Student: A lone methionine sits on a helix in this site, which belongs to a putative GAF sensor protein from Pseudomonas.

The target sequence is: MNPALFDSFINLLPRLEQQLSQGVGHRYMTVLVYDDLAEAERVFSSNPAVYPATGRKSFKQAPIMARVRDTGRPYVAMDRPALIRDFPDHETIFAMDCGSLVNLPIRIAGEIVGQINLLHEQHFYTEHKVESALRIVSMTVAEWVSINPTSHSAAK

The starting minibinder, of 91 residues, is: MKDLLDKLTEERKKELEKVGLKIVQFYLFYKDGKEIIYAEYRPENSDDKYGINYLLFKDGKVYSNESKENFKEVKKKAKVLLKVVEEIKKE

Computed backbone of the complex, before any changes:
């Protein structure tokens, strides 16, 4: 992603956070960008005092993150047993008083470039909330793509 | 922003699918008084239900993530999609 488009994408995130907060809800939101084959970079946190807005996360040590990158499918853990099963860092999630989690792929112009992570109390995220969150992300990204076409254009 | 996915009757879906448009997302919106149409659709030859192509209409231009050698087919898809949008707008 070229540097000017990267800055434009990053500037989208506070608005996207607001729309997801209003339309679905979250205690915390973070965003990871898939800028390397071995690691993803955290570029956003809704509450940096609690969950850092920076850092890198290994795909090898985060198999669900790798699956979202490779498939473009969202992931939901609805309760703490699911988080214990699937997230090696689940104790960090529990320390934030959270017990459910959604990983939403960010697809820009057909490419999966990162993911949004939403965290909330146990049983908060349901299939309907995941569908609503995906719709909000899709609509917001569609508007962003309309300003910043980044792919193989078919200009007339 | 209007979500047009709910406006796709079975007839409209069949018309779009004849040109390879298995629509997943479908939006109409206006920016600075200019109409923008955005659609996402599944690639024609993909078993991956999360593989996605897009069409964007902005400022009289068509944008897509399909390869340049498919440009003639992209234009054909665009023409059919715009026809469906005009039909929906008449309602």
């Amino acid at each position: 992603m070229n540097p000017a488009l990267f800055d434009s994408f990053i500037n989208l995130l506070p608005r996207l956070e607001q729309q997801l907060s209003q339309g679905v809800g979250h205690r915390y939101m973070t965003v990871l960008v898939y800028d390397d084959l071995a690691e993803a970079e955290r570029v956003f946190s809704s509450n940096p005092a609690v969950y850092p807005a920076t850092g890198r996360k290994s795909f090898k040590q985060a198999p669900i993150m790798a699956r979202v990158r490779d498939t473009g499918r969202p992931y939901v853990a609805m309760d703490r047993p699911a988080l214990i099963r699937d997230f090696p860092d689940h104790e960090t999630i529990f320390a934030m008083d959270c017990g459910s989690l959604v990983n939403l792929p960010i697809r820009i112009a057909g490419e999966i470039v990162g993911q949004i992570n939403l965290l909330h109390e146990q049983h908060f995220y349901t299939e309907h909330k995941v569908e609503s969150a995906l719709r909000i992300v899709s609509m917001t990204v569609a508007e962003w793509v309309s300003i910043n076409p980044t792919s193989h254009s078919a200009a007339k | 922003m209007k979500d047009l996915l709910d406006k796709l009757t079975e007839e409209r879906k069949k018309e779009l699918e004849k040109v390879g448009l298995k629509i997943v997302q479908f939006y109409l919106f206006y920016k600075d008084g200019k109409e923008i149409i955005y659609a996402e659709y599944r690639p024609e030859n993909s078993d991956d239900k999360y593989g996605i192509n897009y069409l964007l209409f902005k400022d009289g231009k068509v944008y897509s993530n399909e390869s340049k050698e498919n440009f003639k087919e992209v234009k054909k898809k665009a023409k059919v999609l715009l026809k469906v949008v005009e039909e929906i707008k008449k309602e």

Tutor: Every structure and binding effect here is computed, not measured. Each trial is compared with the parent sequence, the best design up to that point.

Student: How do Y27V and V62I, in the binder's first and fourth strands, look for binding?

Tutor: The starting design has no reliable placement on the target, so the old contacts are unknown. The outlook is poor: predicted binding deteriorates. The variant cannot be placed either, leaving the cause open.

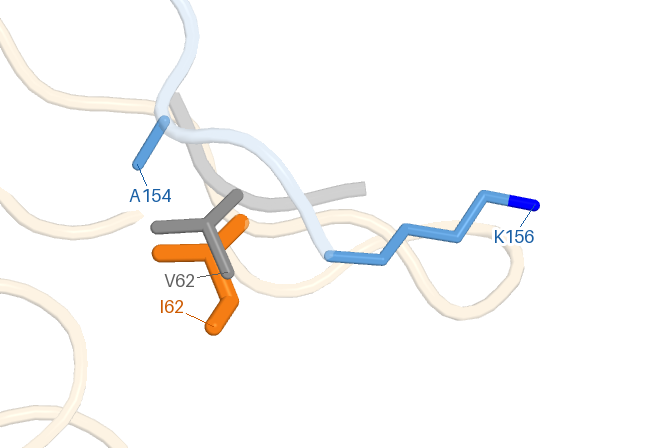
V62I near target Ala154 and Lys156, with the old side chain gray, the new one orange and target residues blue. In every panel, a dashed line is a polar contact in that particular model; some don't hold up in repeat predictions, and the text doesn't count them.

Student: With the loop substitutions D3E and N65E, would the complex be more or less stable?

Tutor: Again, neither old residue has dependable contacts. The modelled complex is less stable, and its arrangement is too uncertain to say why.

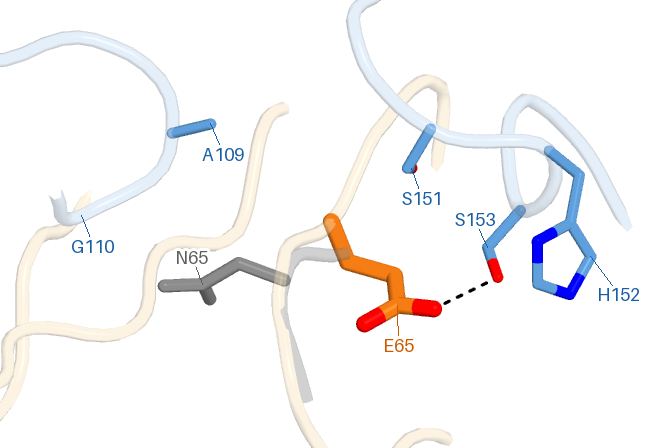
N65E near target Ala109, Gly110 and His152.

Student: What do V24T, Q25G and K31R, all in the first strand, do to affinity?

Tutor: The old contacts are likewise unknown. Predicted affinity rises greatly, and this becomes the parent sequence. The binder now settles into place, its Arg31 forming a salt bridge with target Glu143 despite the like charge of target Arg15 nearby. Its Thr24 grazes target Arg135, while its Gly25 makes no lasting contact. The bridge may help, but no substitution can be credited alone.

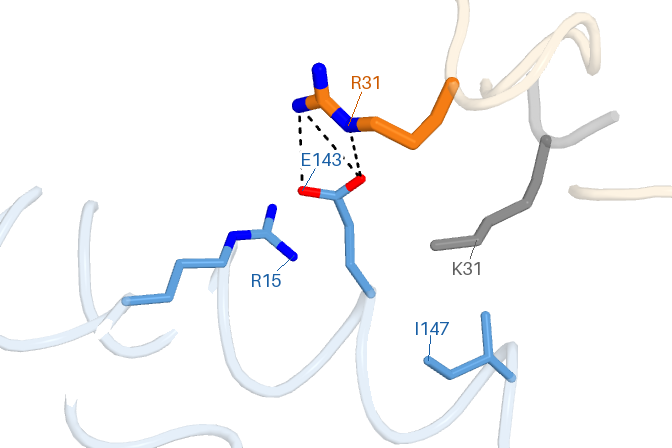
K31R with target Arg15, Glu143 and Ile147.

Student: Suppose I say that R42K in a loop and V74I in the second helix would impair recognition. True?

Tutor: Binder Arg42 has no stable contact, and Val74 just brushes target Ala154. Not true; predicted recognition improves, and both join the parent sequence. The new residues have the same contacts, leaving the gain unexplained.

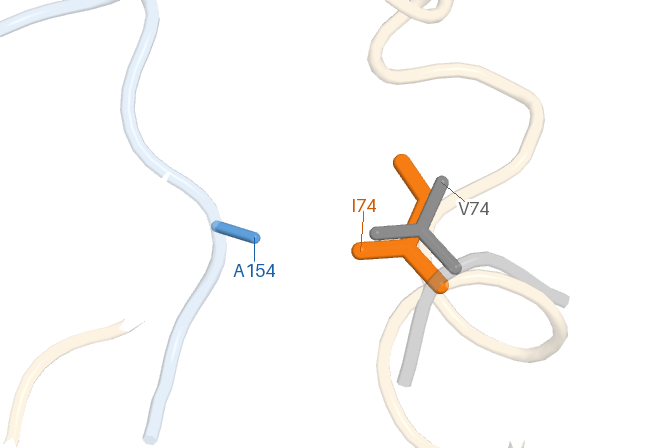
V74I beside target Ala154.

Student: Would I regret ordering K58E in the third strand with N65D in a loop?

Tutor: Binder Lys58 skims target Ser146 and Ile147; binder Asn65 rests against target Arg107 and shares a backbone hydrogen bond with Gly110. Probably; computed binding gets worse. The new aspartate keeps those contacts, and the glutamate skims only Ser146. Binder Tyr63 gains target His152, but binder Ile52 loses its packing against target Arg135, which may contribute.

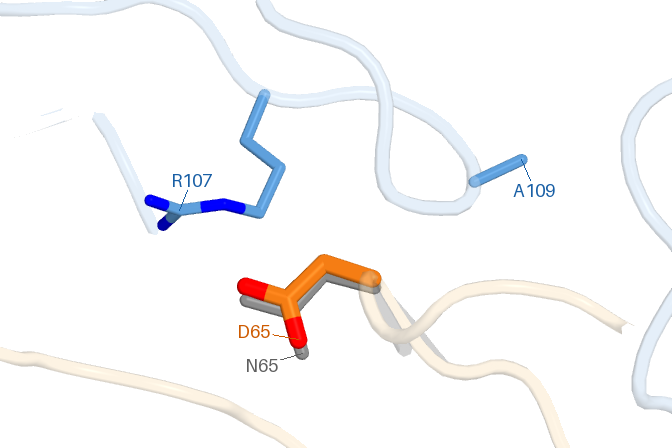
N65D with target Arg107 and Ala109.

Student: How do E15Q in the first helix and K49Y in a loop look?

Tutor: Binder Glu15 has no lasting contact, while Lys49 lies against target Glu127 in a salt bridge. Poor; predicted binding deteriorates. Tyrosine still touches Glu127 but cannot pair with its charge, a plausible cost. Binder Asp47 also loses its bridge to target Arg73, and binder Tyr50 its packing against target Glu127 and Glu131.

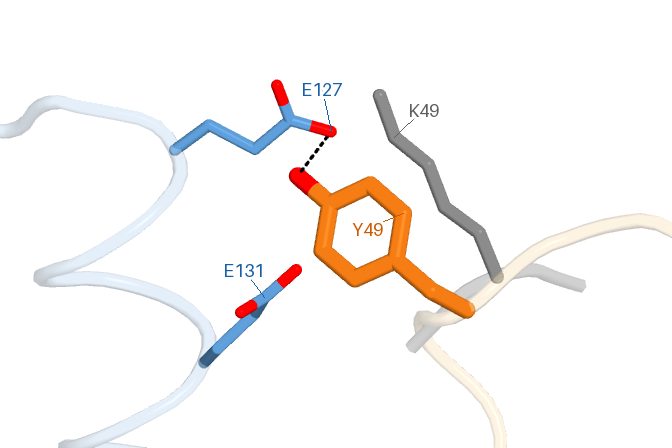
K49Y with target Glu127 and Glu131.

Student: Would D48K in that loop, with the reversion I74V, make the complex more or less stable?

Tutor: Binder Asp48 leans on target Arg73, and binder Ile74 brushes target Ala154. Much less stable, by prediction. The lysine only grazes target Asp70 and Thr71, and the valine Ala155. Binder Tyr27 gains target Arg135, but the loop loses its bridges to target Arg73 and Glu127 and its packing against Pro74. Repulsion from Arg73 may displace it.

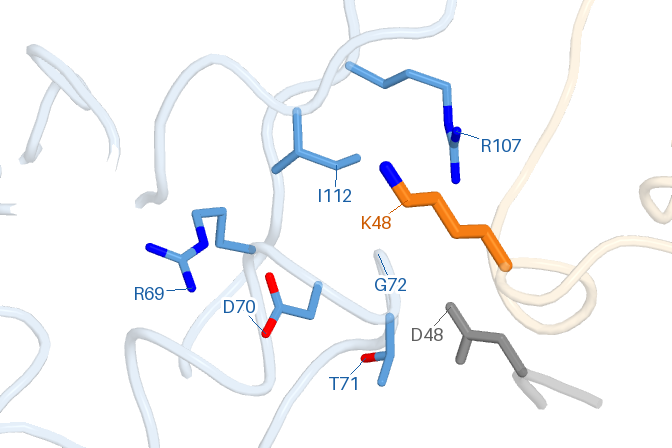
D48K near target Asp70, Thr71 and Gly72, with the old binder laid onto the new pose.

Student: What do L56R in the third strand and E66G in a loop do to affinity?

Tutor: Binder Leu56 sits against target Ala142 and Glu143; binder Glu66 skims target Ala109 and Gly110. Predicted affinity drops sharply, and no reliable placement remains. A long, charged side chain may fit badly over that alanine, though glycine could also loosen the loop.

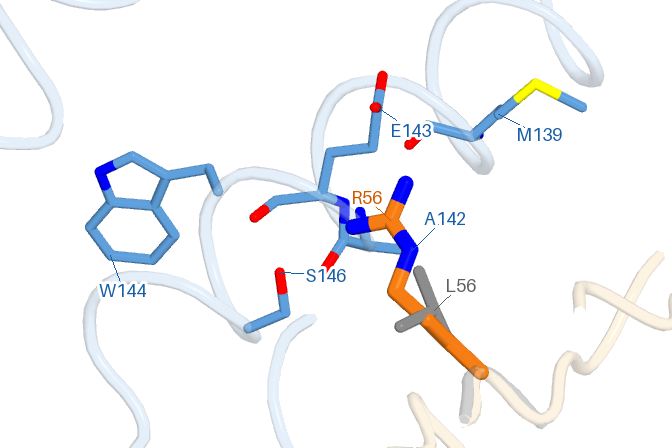
L56R near target Ala142, Glu143 and Ser146, with the variant laid onto the earlier design's pose.

Student: I36W in the second strand, with I74L, would impair recognition. True?

Tutor: Binder Ile36 and Ile74 lightly touch target Glu143 and Ala154, respectively. True; predicted recognition is badly impaired. The leucine has no lasting contact. The tryptophan covers target Glu143 and Ser146, and binder Lys58 bonds to the latter's backbone, but binder Phe29 and Leu56 lose their packing against Glu143. The large ring may crowd them out.

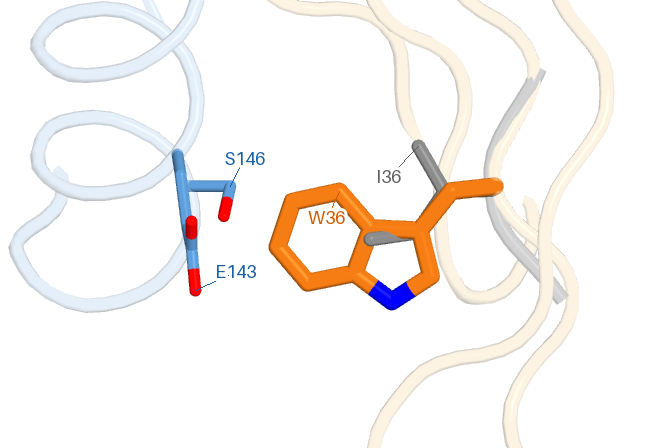
I36W with target Glu143 and Ser146.

Student: Is L56T, with K61Y in the fourth strand, something I'd regret ordering?

Tutor: Binder Leu56 rests on target Ala142 and Glu143, while binder Lys61 grazes target Lys156. Probably; modelled binding gets worse. Threonine only brushes target Ala142 and Ser146, and tyrosine Ala154 and Ala155. Despite some new packing elsewhere, this suggests, as L56R does, that leucine's nonpolar shape suits the spot.

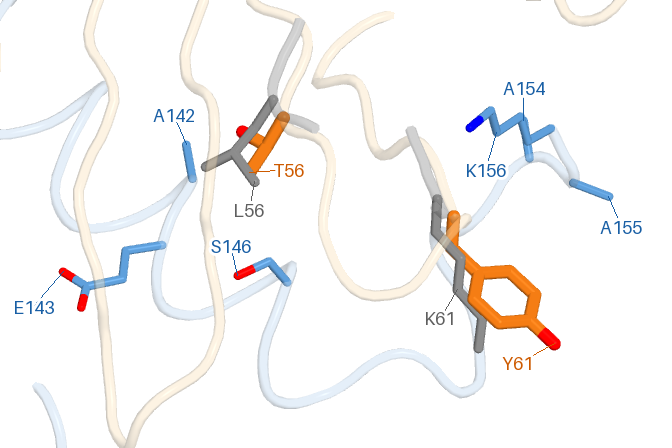
L56T and K61Y with target Ala142, Glu143, Ala154 and Lys156.

Student: How does N65V look with K75R, in the second helix?

Tutor: Binder Asn65 meets target Arg107 and Gly110; binder Lys75 skims target Ala155 and Lys156. Very poor; predicted binding deteriorates greatly. Valine keeps the asparagine's contacts, and arginine brushes target Ser153 through Ala155. Gains include a bridge from binder Asp48 to target Arg73, but binder Phe29 and Ile52 lose packing against target Glu143 and Arg135, respectively, which may matter more.

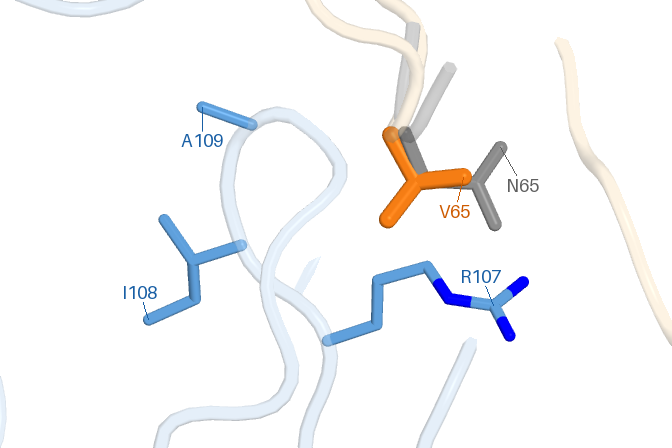
N65V with target Arg107, Ile108 and Ala109.

Student: If Y50D, K61M and F71Y went in, would the complex be more or less stable?

Tutor: The binder's loop residue Tyr50 nestles among target Pro74, Glu127, Val130, Glu131 and Leu134. Its Lys61 grazes target Lys156, and its second-helix Phe71 rests on target Ala154. The modelled complex is far less stable. Aspartate reaches only target Arg73 and Pro74; methionine lies against Ala154, which the new tyrosine merely brushes. Binder Lys49 also loses its bridge. Removing a ring from that partly hydrophobic patch is a likely cause, though not an isolated one.

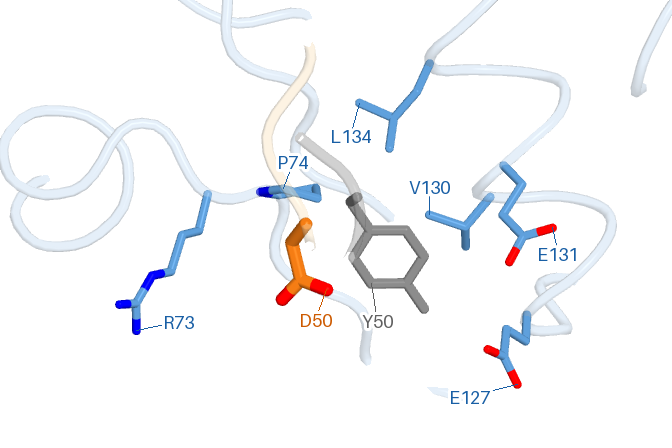
Y50D with target Arg73, Pro74, Val130 and Leu134.

Student: What do E40T in the second strand and N70F in a loop do to affinity?

Tutor: Binder Glu40 lies against target Arg135 in a salt bridge; binder Asn70 has no stable contact. They raise predicted affinity, and both enter the parent sequence. Threonine only grazes Arg135, phenylalanine finds no lasting partner, and binder Phe29 replaces Tyr27 against target Met139. The bridge seems dispensable, but these contacts don't clearly explain the gain.

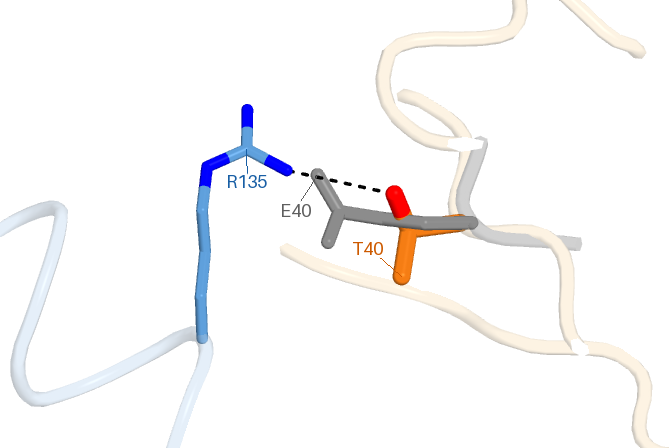
E40T beside target Arg135.

Student: I52T in a loop and Y54E in the third strand would impair recognition. True?

Tutor: Binder Ile52 presses against target Leu134 and Arg135, and binder Tyr54 against target Ala142. True; predicted recognition suffers severely, and the binder's position becomes uncertain. Polar replacements probably remove nonpolar cover from this target helix.

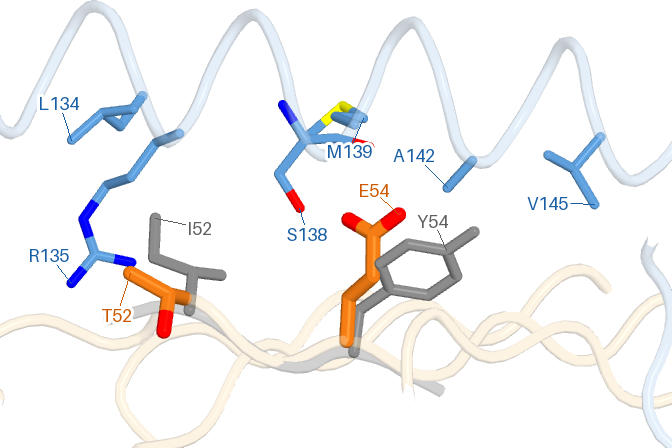
I52T and Y54E near target Leu134, Arg135 and Ala142, with the variant laid onto the earlier design's pose.

Student: Would I regret ordering N65Q with F71W?

Tutor: Binder Asn65 still meets target Arg107 and Gly110, while binder Phe71 now just brushes target Ala155. Probably; computed binding gets much worse. Yet glutamine adds a backbone hydrogen bond to target Ala109, and tryptophan spreads over target His152 through Ala155. The contacts don't account for the loss.

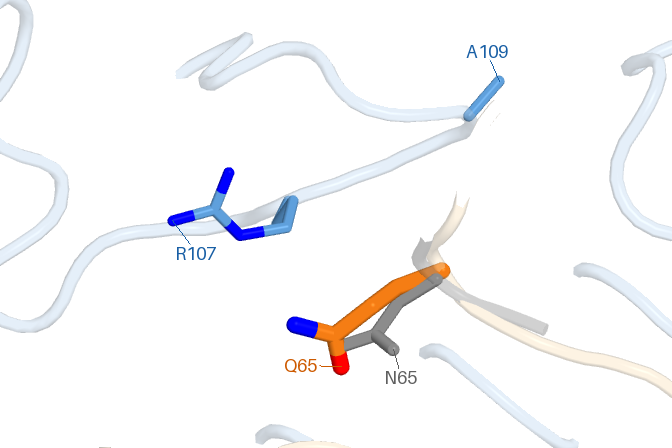
N65Q with target Arg107 and Ala109.

Student: How do the loop substitutions D47R and S64V look?

Tutor: Binder Asp47 bridges to target Arg73, and binder Ser64 skims target Ala109. Very poor; predicted binding falls steeply. Valine grazes target Ser151, while the new arginine puts positive charge beside Arg73. Turning attraction into repulsion plausibly contributes.

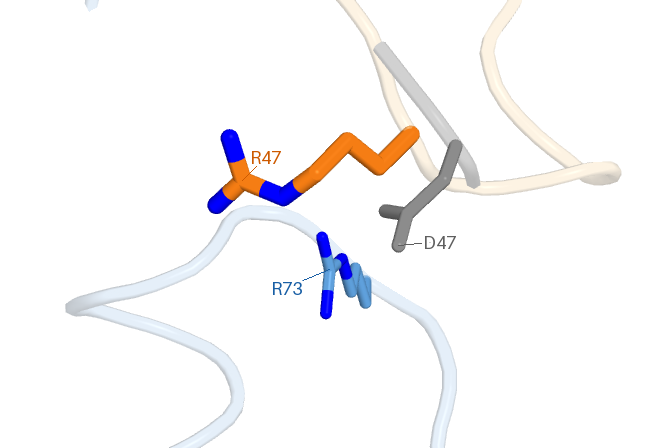
D47R beside target Arg73.

Student: With K49L and K75R, is the complex more or less stable?

Tutor: Binder Lys49 pairs with target Glu127, and binder Lys75 brushes target Ala155 and Lys156. Far less stable, in the model. Leucine only skims target Glu131, and arginine Ala154. As with K49Y, the bridges to target Glu127 and Arg73 both disappear, suggesting that the lysine's charge helps position its loop.

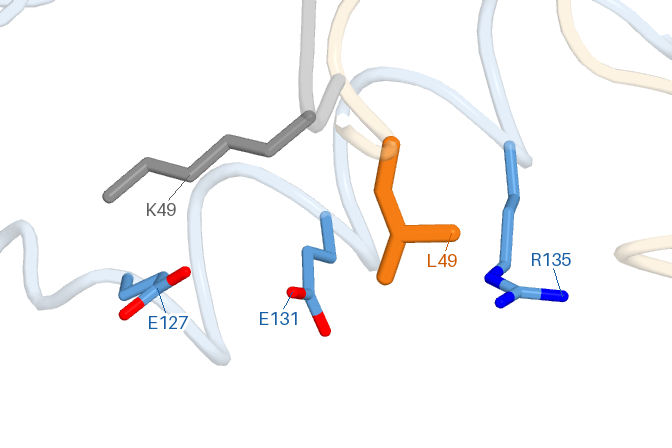
K49L with target Glu127, Glu131 and Arg135.

Student: What do the strand substitutions Y27F, Y38L and Y54E do to affinity?

Tutor: Binder Tyr27 now has no lasting contact. Binder Tyr38 hydrogen-bonds to target Ser138 and the Met139 backbone and lies on Met139 and Ala142; binder Tyr54 shares that alanine. Predicted affinity falls greatly, and the binder cannot be placed reliably. Losing rings and hydrogen bonds here is a likely reason, though Y54E appears in the trial with I52T too and might suffice.

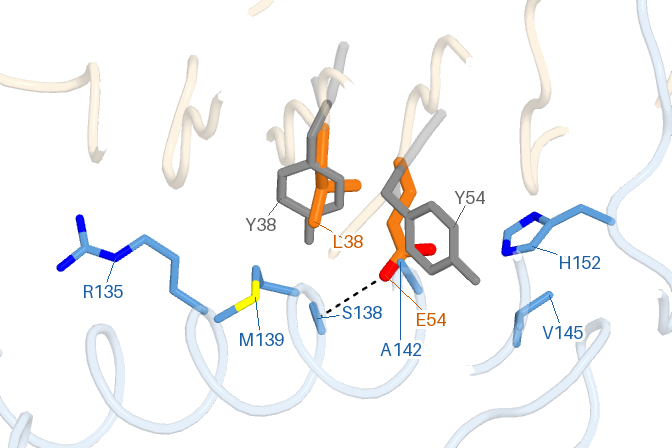
Y38L and Y54E with target Ser138, Met139 and Ala142.

Student: Which design is best overall?

Tutor: The one carrying V24T, Q25G, K31R, E40T, R42K, N70F and V74I. It has a confidently modelled interface and is predicted to bind far better than the start.

Its sequence is: MKDLLDKLTEERKKELEKVGLKITGFYLFYRDGKEIIYATYKPENSDDKYGINYLLFKDGKVYSNESKEFFKEIKKKAKVLLKVVEEIKKE

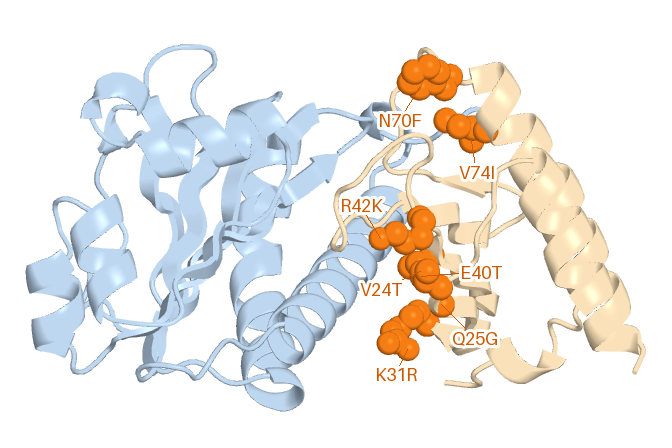
The final complex, with the target pale blue, the binder pale orange and side chains that differ from the start as orange spheres.

Student: So what does this target want from a binder?

Tutor: The substitutions come in groups, so individual roles are inferred. The predictions favor aromatic and nonpolar side chains along the target helix from Leu134 to Glu143, supplied by binder Phe29, Tyr38, Ile52, Tyr54 and Leu56, with binder Tyr50 against target Pro74, Val130 and Leu134. Around these they favor complementary charges: binder Arg31, Asp47 and Lys49 facing target Glu143, Arg73 and Glu127, respectively. They also favor keeping binder Asn65 beside target Arg107 and Gly110.

They disfavor charged or small polar replacements in the nonpolar patch, positive charge near target Arg73, and a bulky ring at binder position 36. Extra contacts with the target's C-terminal tail do not in themselves signal better predicted binding.